Interviewer: The target is a BON domain-containing protein: MMTHESGKDPRSASRSKDREDLAQCIEGYIERRASGRIRDLHVVCSEDKIILQGRSRTYHAKQLAQEAALDLTDGHSLLANQIVVC

The starting antibody Fv is: VH: EVQLVESGGGVVQPGGSLRLSCAASGFNFRHSIMHWVRQAPGKGLEWVSVITGRSFEIYYADSVKGRFSISRDDSKNSLYLQMNSLRTEDTALYYCAKGNPFASYDPSGRLTLSNVWGQGTTVTVSS VL: QSVLTQPPSASGTPGQRVTISCSGSSSNIGRSSVNWYQQLPGTAPKLLIYSNNNRPSGVPDRFSGSKSGTSASLAISGLQSEDEADYYCAAWEGTFILVFGGGTKLTVL

In silico complex, binder last:
Amino acid sequence: MMTHESGKDPRSASRSKDREDLAQCIEGYIERRASGRIRDLHVVCSEDKIILQGRSRTYHAKQLAQEAALDLTDGHSLLANQIVVC
Amino acid sequence: EVQLVESGGGVVQPGGSLRLSCAASGFNFRHSIMHWVRQAPGKGLEWVSVITGRSFEIYYADSVKGRFSISRDDSKNSLYLQMNSLRTEDTALYYCAKGNPFASYDPSGRLTLSNVWGQGTTVTVSS
Amino acid sequence: QSVLTQPPSASGTPGQRVTISCSGSSSNIGRSSVNWYQQLPGTAPKLLIYSNNNRPSGVPDRFSGSKSGTSASLAISGLQSEDEADYYCAAWEGTFILVFGGGTKLTVL
């Protein structure tokens, strides 16, 4: 059996670039919506989920970050909000 | 099914006002970025305005700033365009549209229906 | 706001390959994805290509898109009479502002 790598699919490469662009867009929007209250903000868009990472002093700011990410993904994404409140 | 239905168009004199409505169904309106786009007779598409989910960010084309006001009522799944001080150059078919900077996709990378347009409502501004 | 530049018309015969260009700037095409819309007479625009070169479900594979620098191109291979329509490119100025090309009227001879 041959390993049939799908890496030759131009749309697969395009989707990887789209996920990176989306992650950067979500980070920027979170910064605006949460007024910069998420420290070390990092967004990861993988093939099957969106992960929000960072630190926040309040649950309110953590929730604002989640709502911002939902606004850019039409509310349909699998979202894991890993922002730590401390 | 995802649907957008515009209404409220009509014939009005220059200087008049109209309010357009767009009824949305079949998708998460609250978290959707919504646009108005218009097309004058025989002309191309012109973006008019955008509003993000829950109205946090709103932008207008320069040609309509100060005269048009976009709004949404998430409890009614409805988008609005209040048009004041209308001019003959505002004559167009007005579409509401759902869309964001990227094709909407779930984390698996599959396309969802994020770029939906209504059928449009006609605004005619004439003496 | 910026208007992307497209040729006002294009033509071809059935079976031919036709391309439609779209020229923008570093503030729109140069930093954002490009979509293409097909508008048949009397209808709303329909998404034809998204994220530069991807087809939504239901769009034939004879439609393809590309992007290089501040320009984009739509290619239609195996041209068919039903492809006669207006075609618009679109891109984003900043995060939320749509900018459109002027449209290209494609005639199938």

All structures and binding outcomes here are computed predictions, not measurements.

With each chain numbered sequentially, H: and L: marking the antibody's heavy and light chains, and target residues unprefixed, what do H:R54I and H:Y105D do?

Designer: H:R54 forms salt bridges with E67 and D71, and H:Y105 rests against R19 and L22. Predicted affinity decreases sharply. No reliable pose emerges, though aspartate probably suits the hydrophobic L22 poorly.

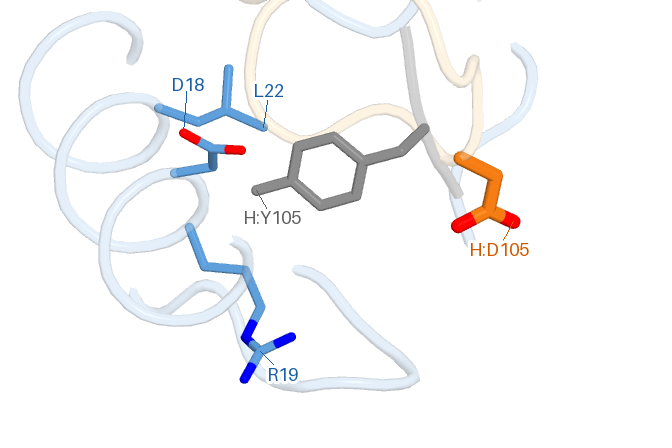
H:Y105D is overlaid on the starting pose near D18, R19 and L22, with the old side chain gray, the new one orange and target residues blue. Only one of the repeated predictions is pictured each time, with dashes for its possible hydrogen bonds; the text follows the consensus of the predictions, so the two can differ.

Interviewer: What about H:R54A with H:Y105R?

Designer: These replace the same two residues. The mutant ranks higher and becomes the reference. H:A54 grazes R33, H:R105 brushes R15, E47 and H76, and the H:G53 backbone gains a hydrogen bond to D71. A small residue at H:54 may let the loop settle closer.

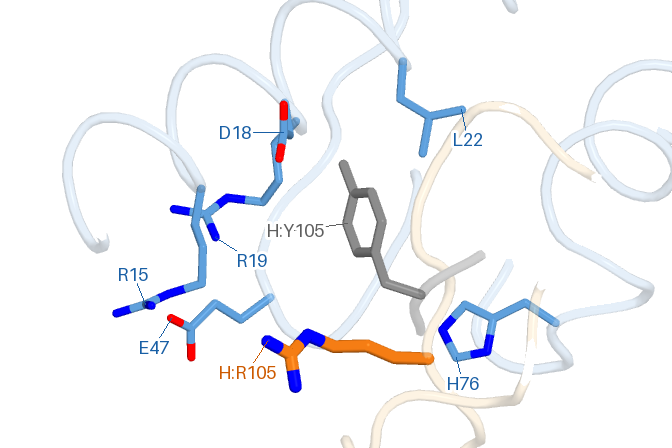
H:Y105R is shown with R15, D18, R19, L22, E47 and H76.

Interviewer: And H:S32T, H:N100L and H:D106S?

Designer: H:S32 just reaches D74, H:N100 hydrogen-bonds to D74 and the L72 backbone, and H:D106 has no stable contact. The predicted effect is negative. H:T32 bonds to D74, H:S106 stays free, and H:L100 lies against L72, T73 and D74. Leucine's side chain cannot hydrogen-bond, which may be the cost.

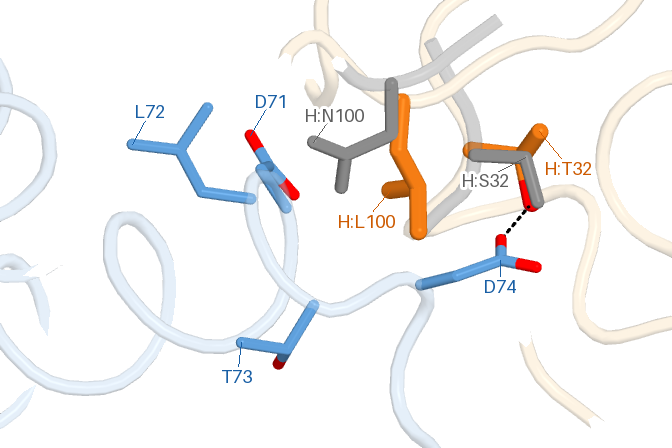
H:N100L and H:S32T appear beside D71, L72, T73 and D74.

Interviewer: How do H:A54R and H:F56Y fare?

Designer: H:A54 grazes R33, while H:F56 covers Y29, R32 and R33. This mutant ranks lower. The E67 and D71 salt bridges return, but H:G53 loses its bond to D71 and H:Y56 keeps only R33. Arginine's bulk may shift the loop.

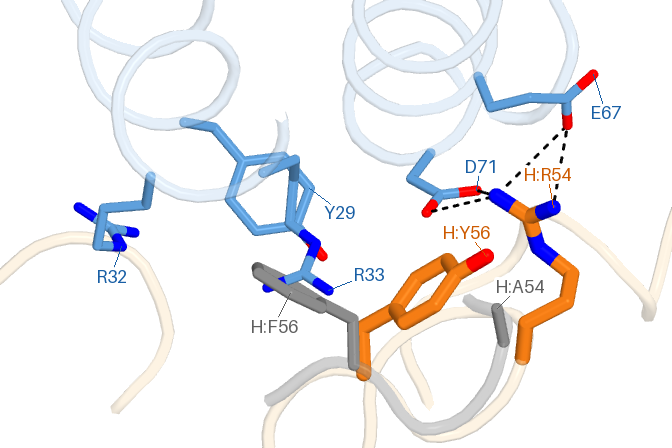
H:F56Y and H:A54R are drawn with Y29, R32, R33, E67 and D71.

Interviewer: What happens with H:H31M and H:A54D?

Designer: H:H31 hydrogen-bonds to D71 and touches E67, L70 and G75; H:A54 sits by R33. Predicted affinity decreases greatly. Methionine keeps only L70, and aspartate pairs with R33 but probably repels nearby E67. The H:R30 salt bridge to E67 and the H:N100 bond to L72 also disappear.

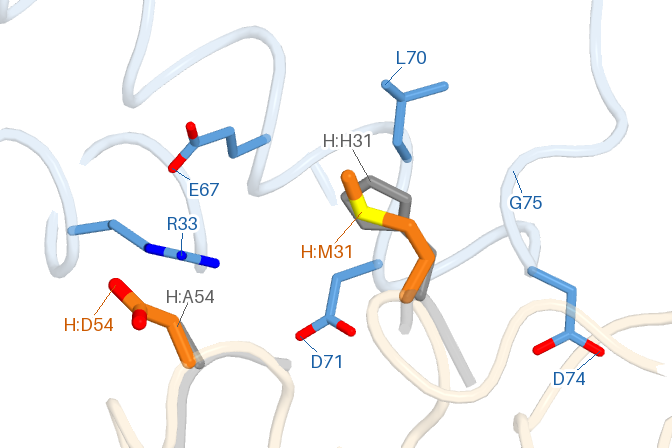
H:H31M and H:A54D are shown among R33, E67, L70, D71, D74 and G75.

Interviewer: And H:G53Y with H:F56D?

Designer: The glycine backbone bonds to D71, and the phenylalanine covers Y29, R32 and R33. The mutant ranks far lower, with no dependable pose. Crowding at H:53 and loss of the ring at H:56 are both plausible causes.

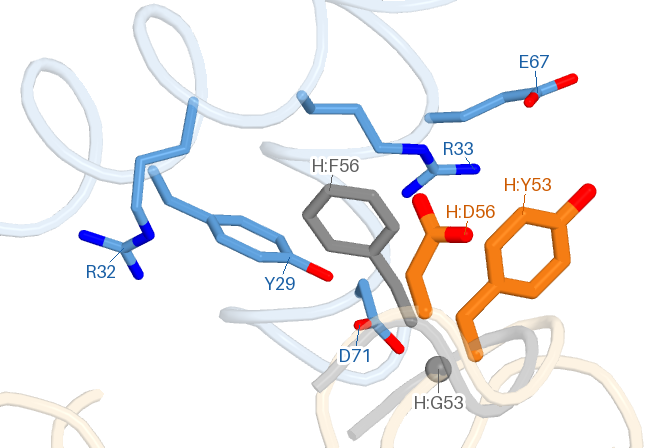
H:F56D and H:G53Y appear with Y29, R32, R33, E67 and D71.

Interviewer: What of H:G99I and H:R105Y?

Designer: H:G99 has no lasting contact, and H:R105 only brushes R15, E47 and H76. Predicted affinity increases, and both mutations enter the reference. The restored tyrosine nestles against L22 and I50 and hydrogen-bonds to the S46 and K49 backbones. That may outweigh losing the H:G53 bond to D71 and the H:F102 contact with D21. H:I99 stays off the target, but could shape the loop.

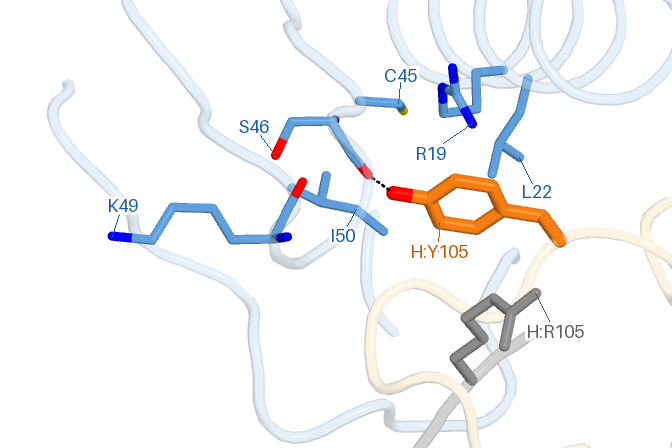
H:R105Y is shown near R19, L22, C45, S46, K49 and I50, with the old binder overlaid on the new pose.

Interviewer: What do H:E57W and H:P107R do?

Designer: H:E57 leans on Y29 and forms a salt bridge with R32; H:P107 has no steady partner. The pair ranks lower. Tryptophan touches Y29 and R32, while H:R107 stays unengaged, suggesting that packing cannot replace the charge pair.

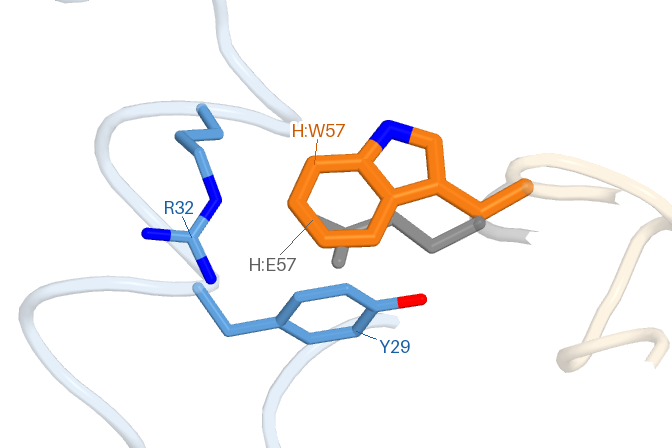
H:E57W is drawn beside Y29 and R32.

Interviewer: And H:F102W with H:Y105F?

Designer: H:F102 contacts L22 and C25, and H:Y105 contacts L22, I50 and the S46 and K49 backbones. Predicted affinity is essentially unchanged, so the reference stays. H:W102 meets C25 and L72, while H:F105 lies among L22, C45, E47, D48, I50 and H76. Broader packing may offset the lost hydrogen bonds.

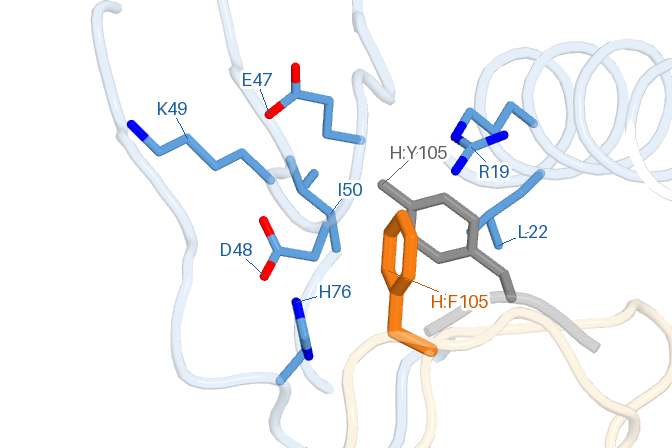
H:Y105F appears with R19, L22, E47, D48, K49, I50 and H76.

Interviewer: How about H:G53A, H:F56Y and H:F102H?

Designer: H:G53 skims Y29, R33 and D71, H:F56 covers Y29, R32 and R33, and H:F102 meets L22 and C25. The ranking holds about level. Alanine presses on D71 and histidine adds D21, but tyrosine keeps only R33 and H:T52 loses its bond to Y29. Gains and losses seem to cancel.

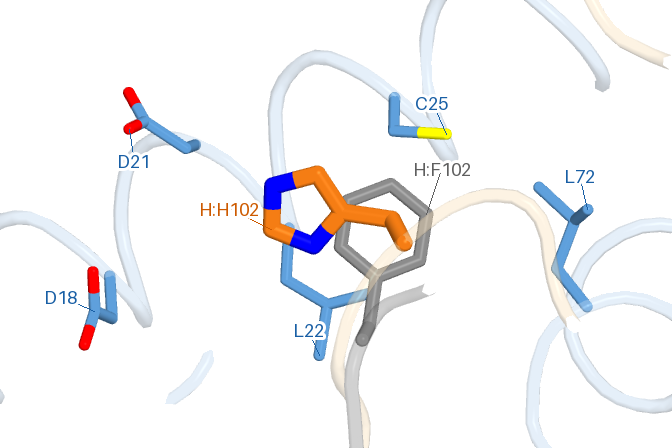
H:F102H is shown with D18, D21, L22, C25 and L72.

Interviewer: What follows from H:R30K and H:H31F?

Designer: H:R30 pairs with E67, and H:H31 bonds to D71 while touching E67, L70 and G75. The predicted effect is neutral. Lysine merely grazes D71, and phenylalanine preserves the packing without the bond. New contacts from H:I33 to D71 and L72 may compensate.

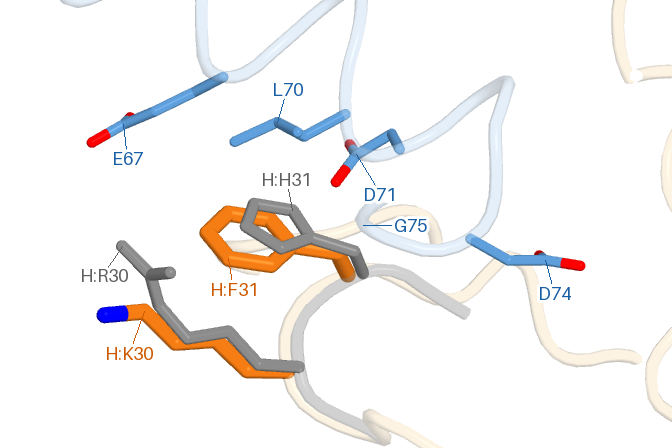
H:H31F and H:R30K are drawn with E67, L70, D71, D74 and G75.

Interviewer: And H:G53Y with H:S114N?

Designer: H:G53 skims Y29, R33 and D71, and H:S114 just reaches D74. Predicted affinity decreases steeply, and no trustworthy pose results. Both mutants containing H:G53Y behave this way, which suggests there is no room for its ring.

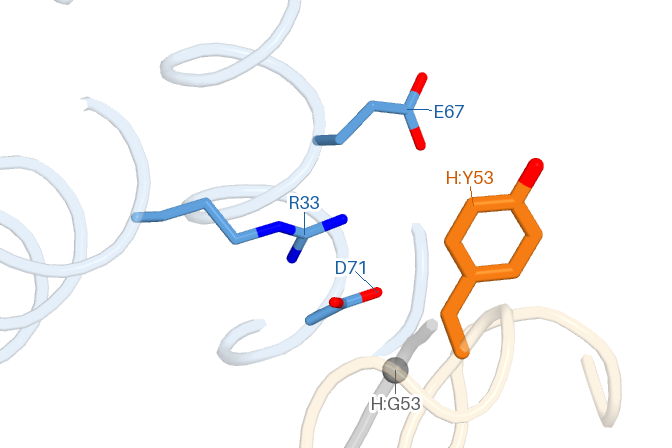
H:G53Y appears near R33, E67 and D71.

Interviewer: What about H:G53S with H:F102H?

Designer: That same glycine changes, along with the ring on L22 and C25. The mutant ranks about the same. Serine hydrogen-bonds to D71, and histidine meets D18, D21 and L22. Apparently H:53 tolerates small side chains and H:102 accepts various rings.

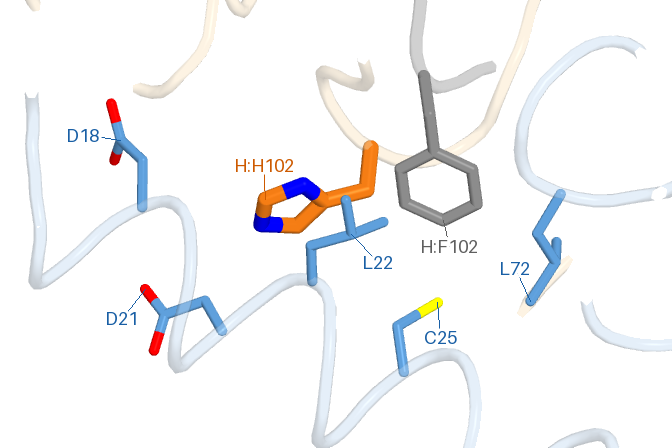
H:F102H is drawn among D18, D21, L22, C25 and L72.

Interviewer: How do H:R110N, L:N53R and L:R55W fare?

Designer: None of the old residues holds a stable contact in the reference. Predicted affinity hardly moves. L:R53 brushes R11 and S14, L:W55 brushes R11, and H:N110 remains free, so these changes are probably too peripheral to matter.

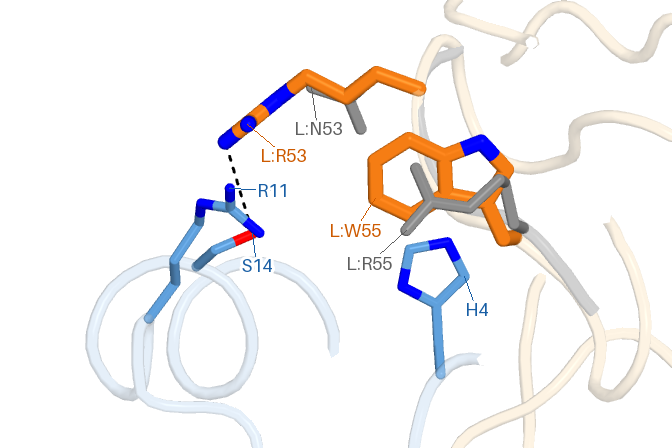
L:N53R and L:R55W are shown near target H4, R11 and S14, with the old binder overlaid on the new pose.

Interviewer: And H:S55G with H:N100P?

Designer: H:S55 has no regular partner, whereas H:N100 bonds to D74 and the L72 backbone. The predicted effect is strongly negative. H:G55 stays clear and proline scarcely reaches D74, although H:G53 regains its bond to D71. Lost asparagine bonds are again a likely cause, and proline may also distort the loop.

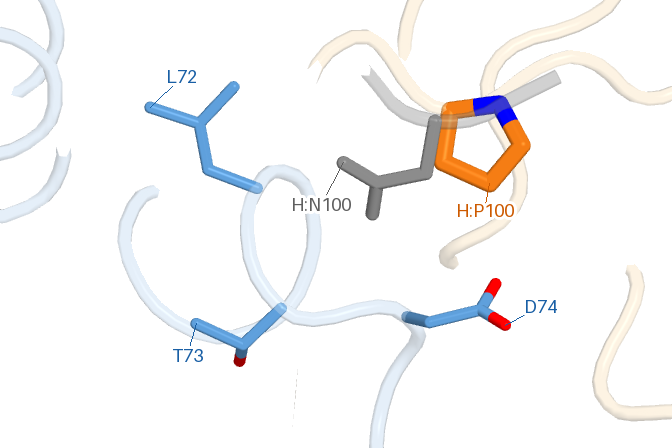
H:N100P appears beside L72, T73 and D74.

Interviewer: What do H:T52N, H:A54W and H:S104Y do?

Designer: H:T52 bonds to Y29, H:A54 grazes R33, and H:S104 has no consistent contact. This mutant ranks much lower. Yet H:N52 bonds to Y29 and D71, H:W54 to E67, and H:Y104 to D74, so the new contacts do not explain it. Added bulk may disturb neighbours, since H:N100 loses its D74 bond and H:F56 leaves R32.

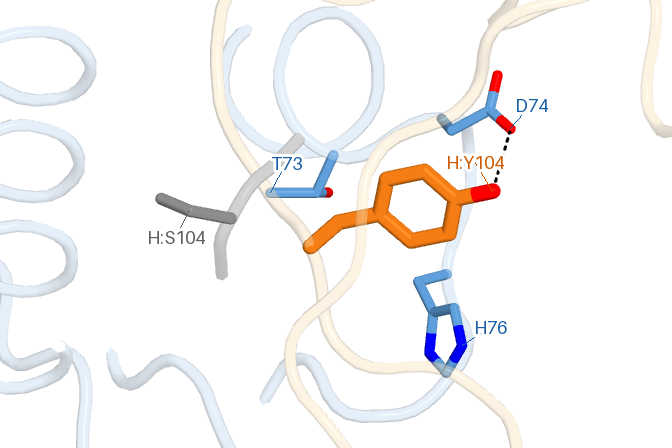
H:S104Y is shown near T73, D74 and H76, with the old binder overlaid on the new pose.

Interviewer: And H:F56Y, H:F102Y and L:N53L?

Designer: H:F56 covers Y29, R32 and R33, H:F102 meets L22 and C25, and L:N53 is unengaged. The predicted effect is positive, making this the reference. Both tyrosines retain those contacts, with H:Y56 adding a hydrogen bond to the R32 backbone and H:Y102 reaching D21. L:L53 grazes S14, and neighbouring L:N54 gains a bond to D18. Tyrosine may suit these partly polar surfaces, but no single mutation can take the credit.

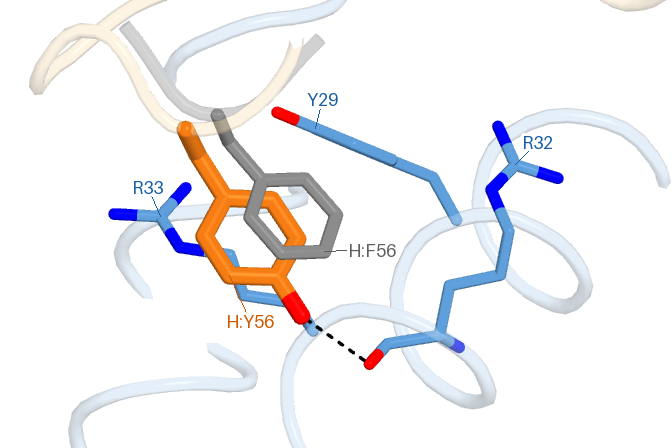
H:F56Y is drawn with Y29, R32 and R33.

Interviewer: Which design ranks highest overall?

Designer: That last mutant, which ranks far above the start and has a confidently predicted interface. It carries H:R54A, H:F56Y, H:G99I, H:F102Y and L:N53L: VH: EVQLVESGGGVVQPGGSLRLSCAASGFNFRHSIMHWVRQAPGKGLEWVSVITGASYEIYYADSVKGRFSISRDDSKNSLYLQMNSLRTEDTALYYCAKINPYASYDPSGRLTLSNVWGQGTTVTVSS VL: QSVLTQPPSASGTPGQRVTISCSGSSSNIGRSSVNWYQQLPGTAPKLLIYSNLNRPSGVPDRFSGSKSGTSASLAISGLQSEDEADYYCAAWEGTFILVFGGGTKLTVL

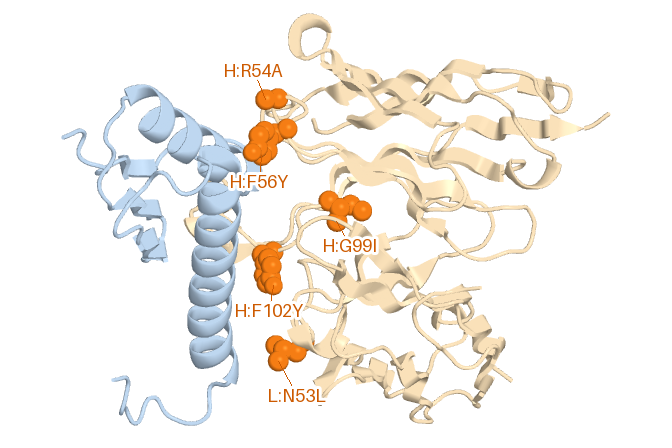
The whole complex shows the target in pale blue, the binder in pale orange and side chains that differ from the start as orange spheres.

Interviewer: What does this target want from a binder?

Designer: The predictions favor aromatic rings at H:56 against Y29, R32 and R33, at H:102 against L22 and C25, and at H:105 beside I50. The top design has tyrosine at all three, and L:F96 adds a ring against Y29 and L72.

They also favor polar partners: H:E57 for R32, and H:K98 and H:N100 for D74. H:R30 and H:H31 engage E67 and D71, though lysine and phenylalanine together are tolerated there.

Because the mutations come in groups, the cautions are inferences. Keep H:53 and H:54 small, even where a larger residue offers extra contacts. Avoid aspartate in place of the rings at H:56 and H:105, and avoid side chains at H:100 that cannot hydrogen-bond.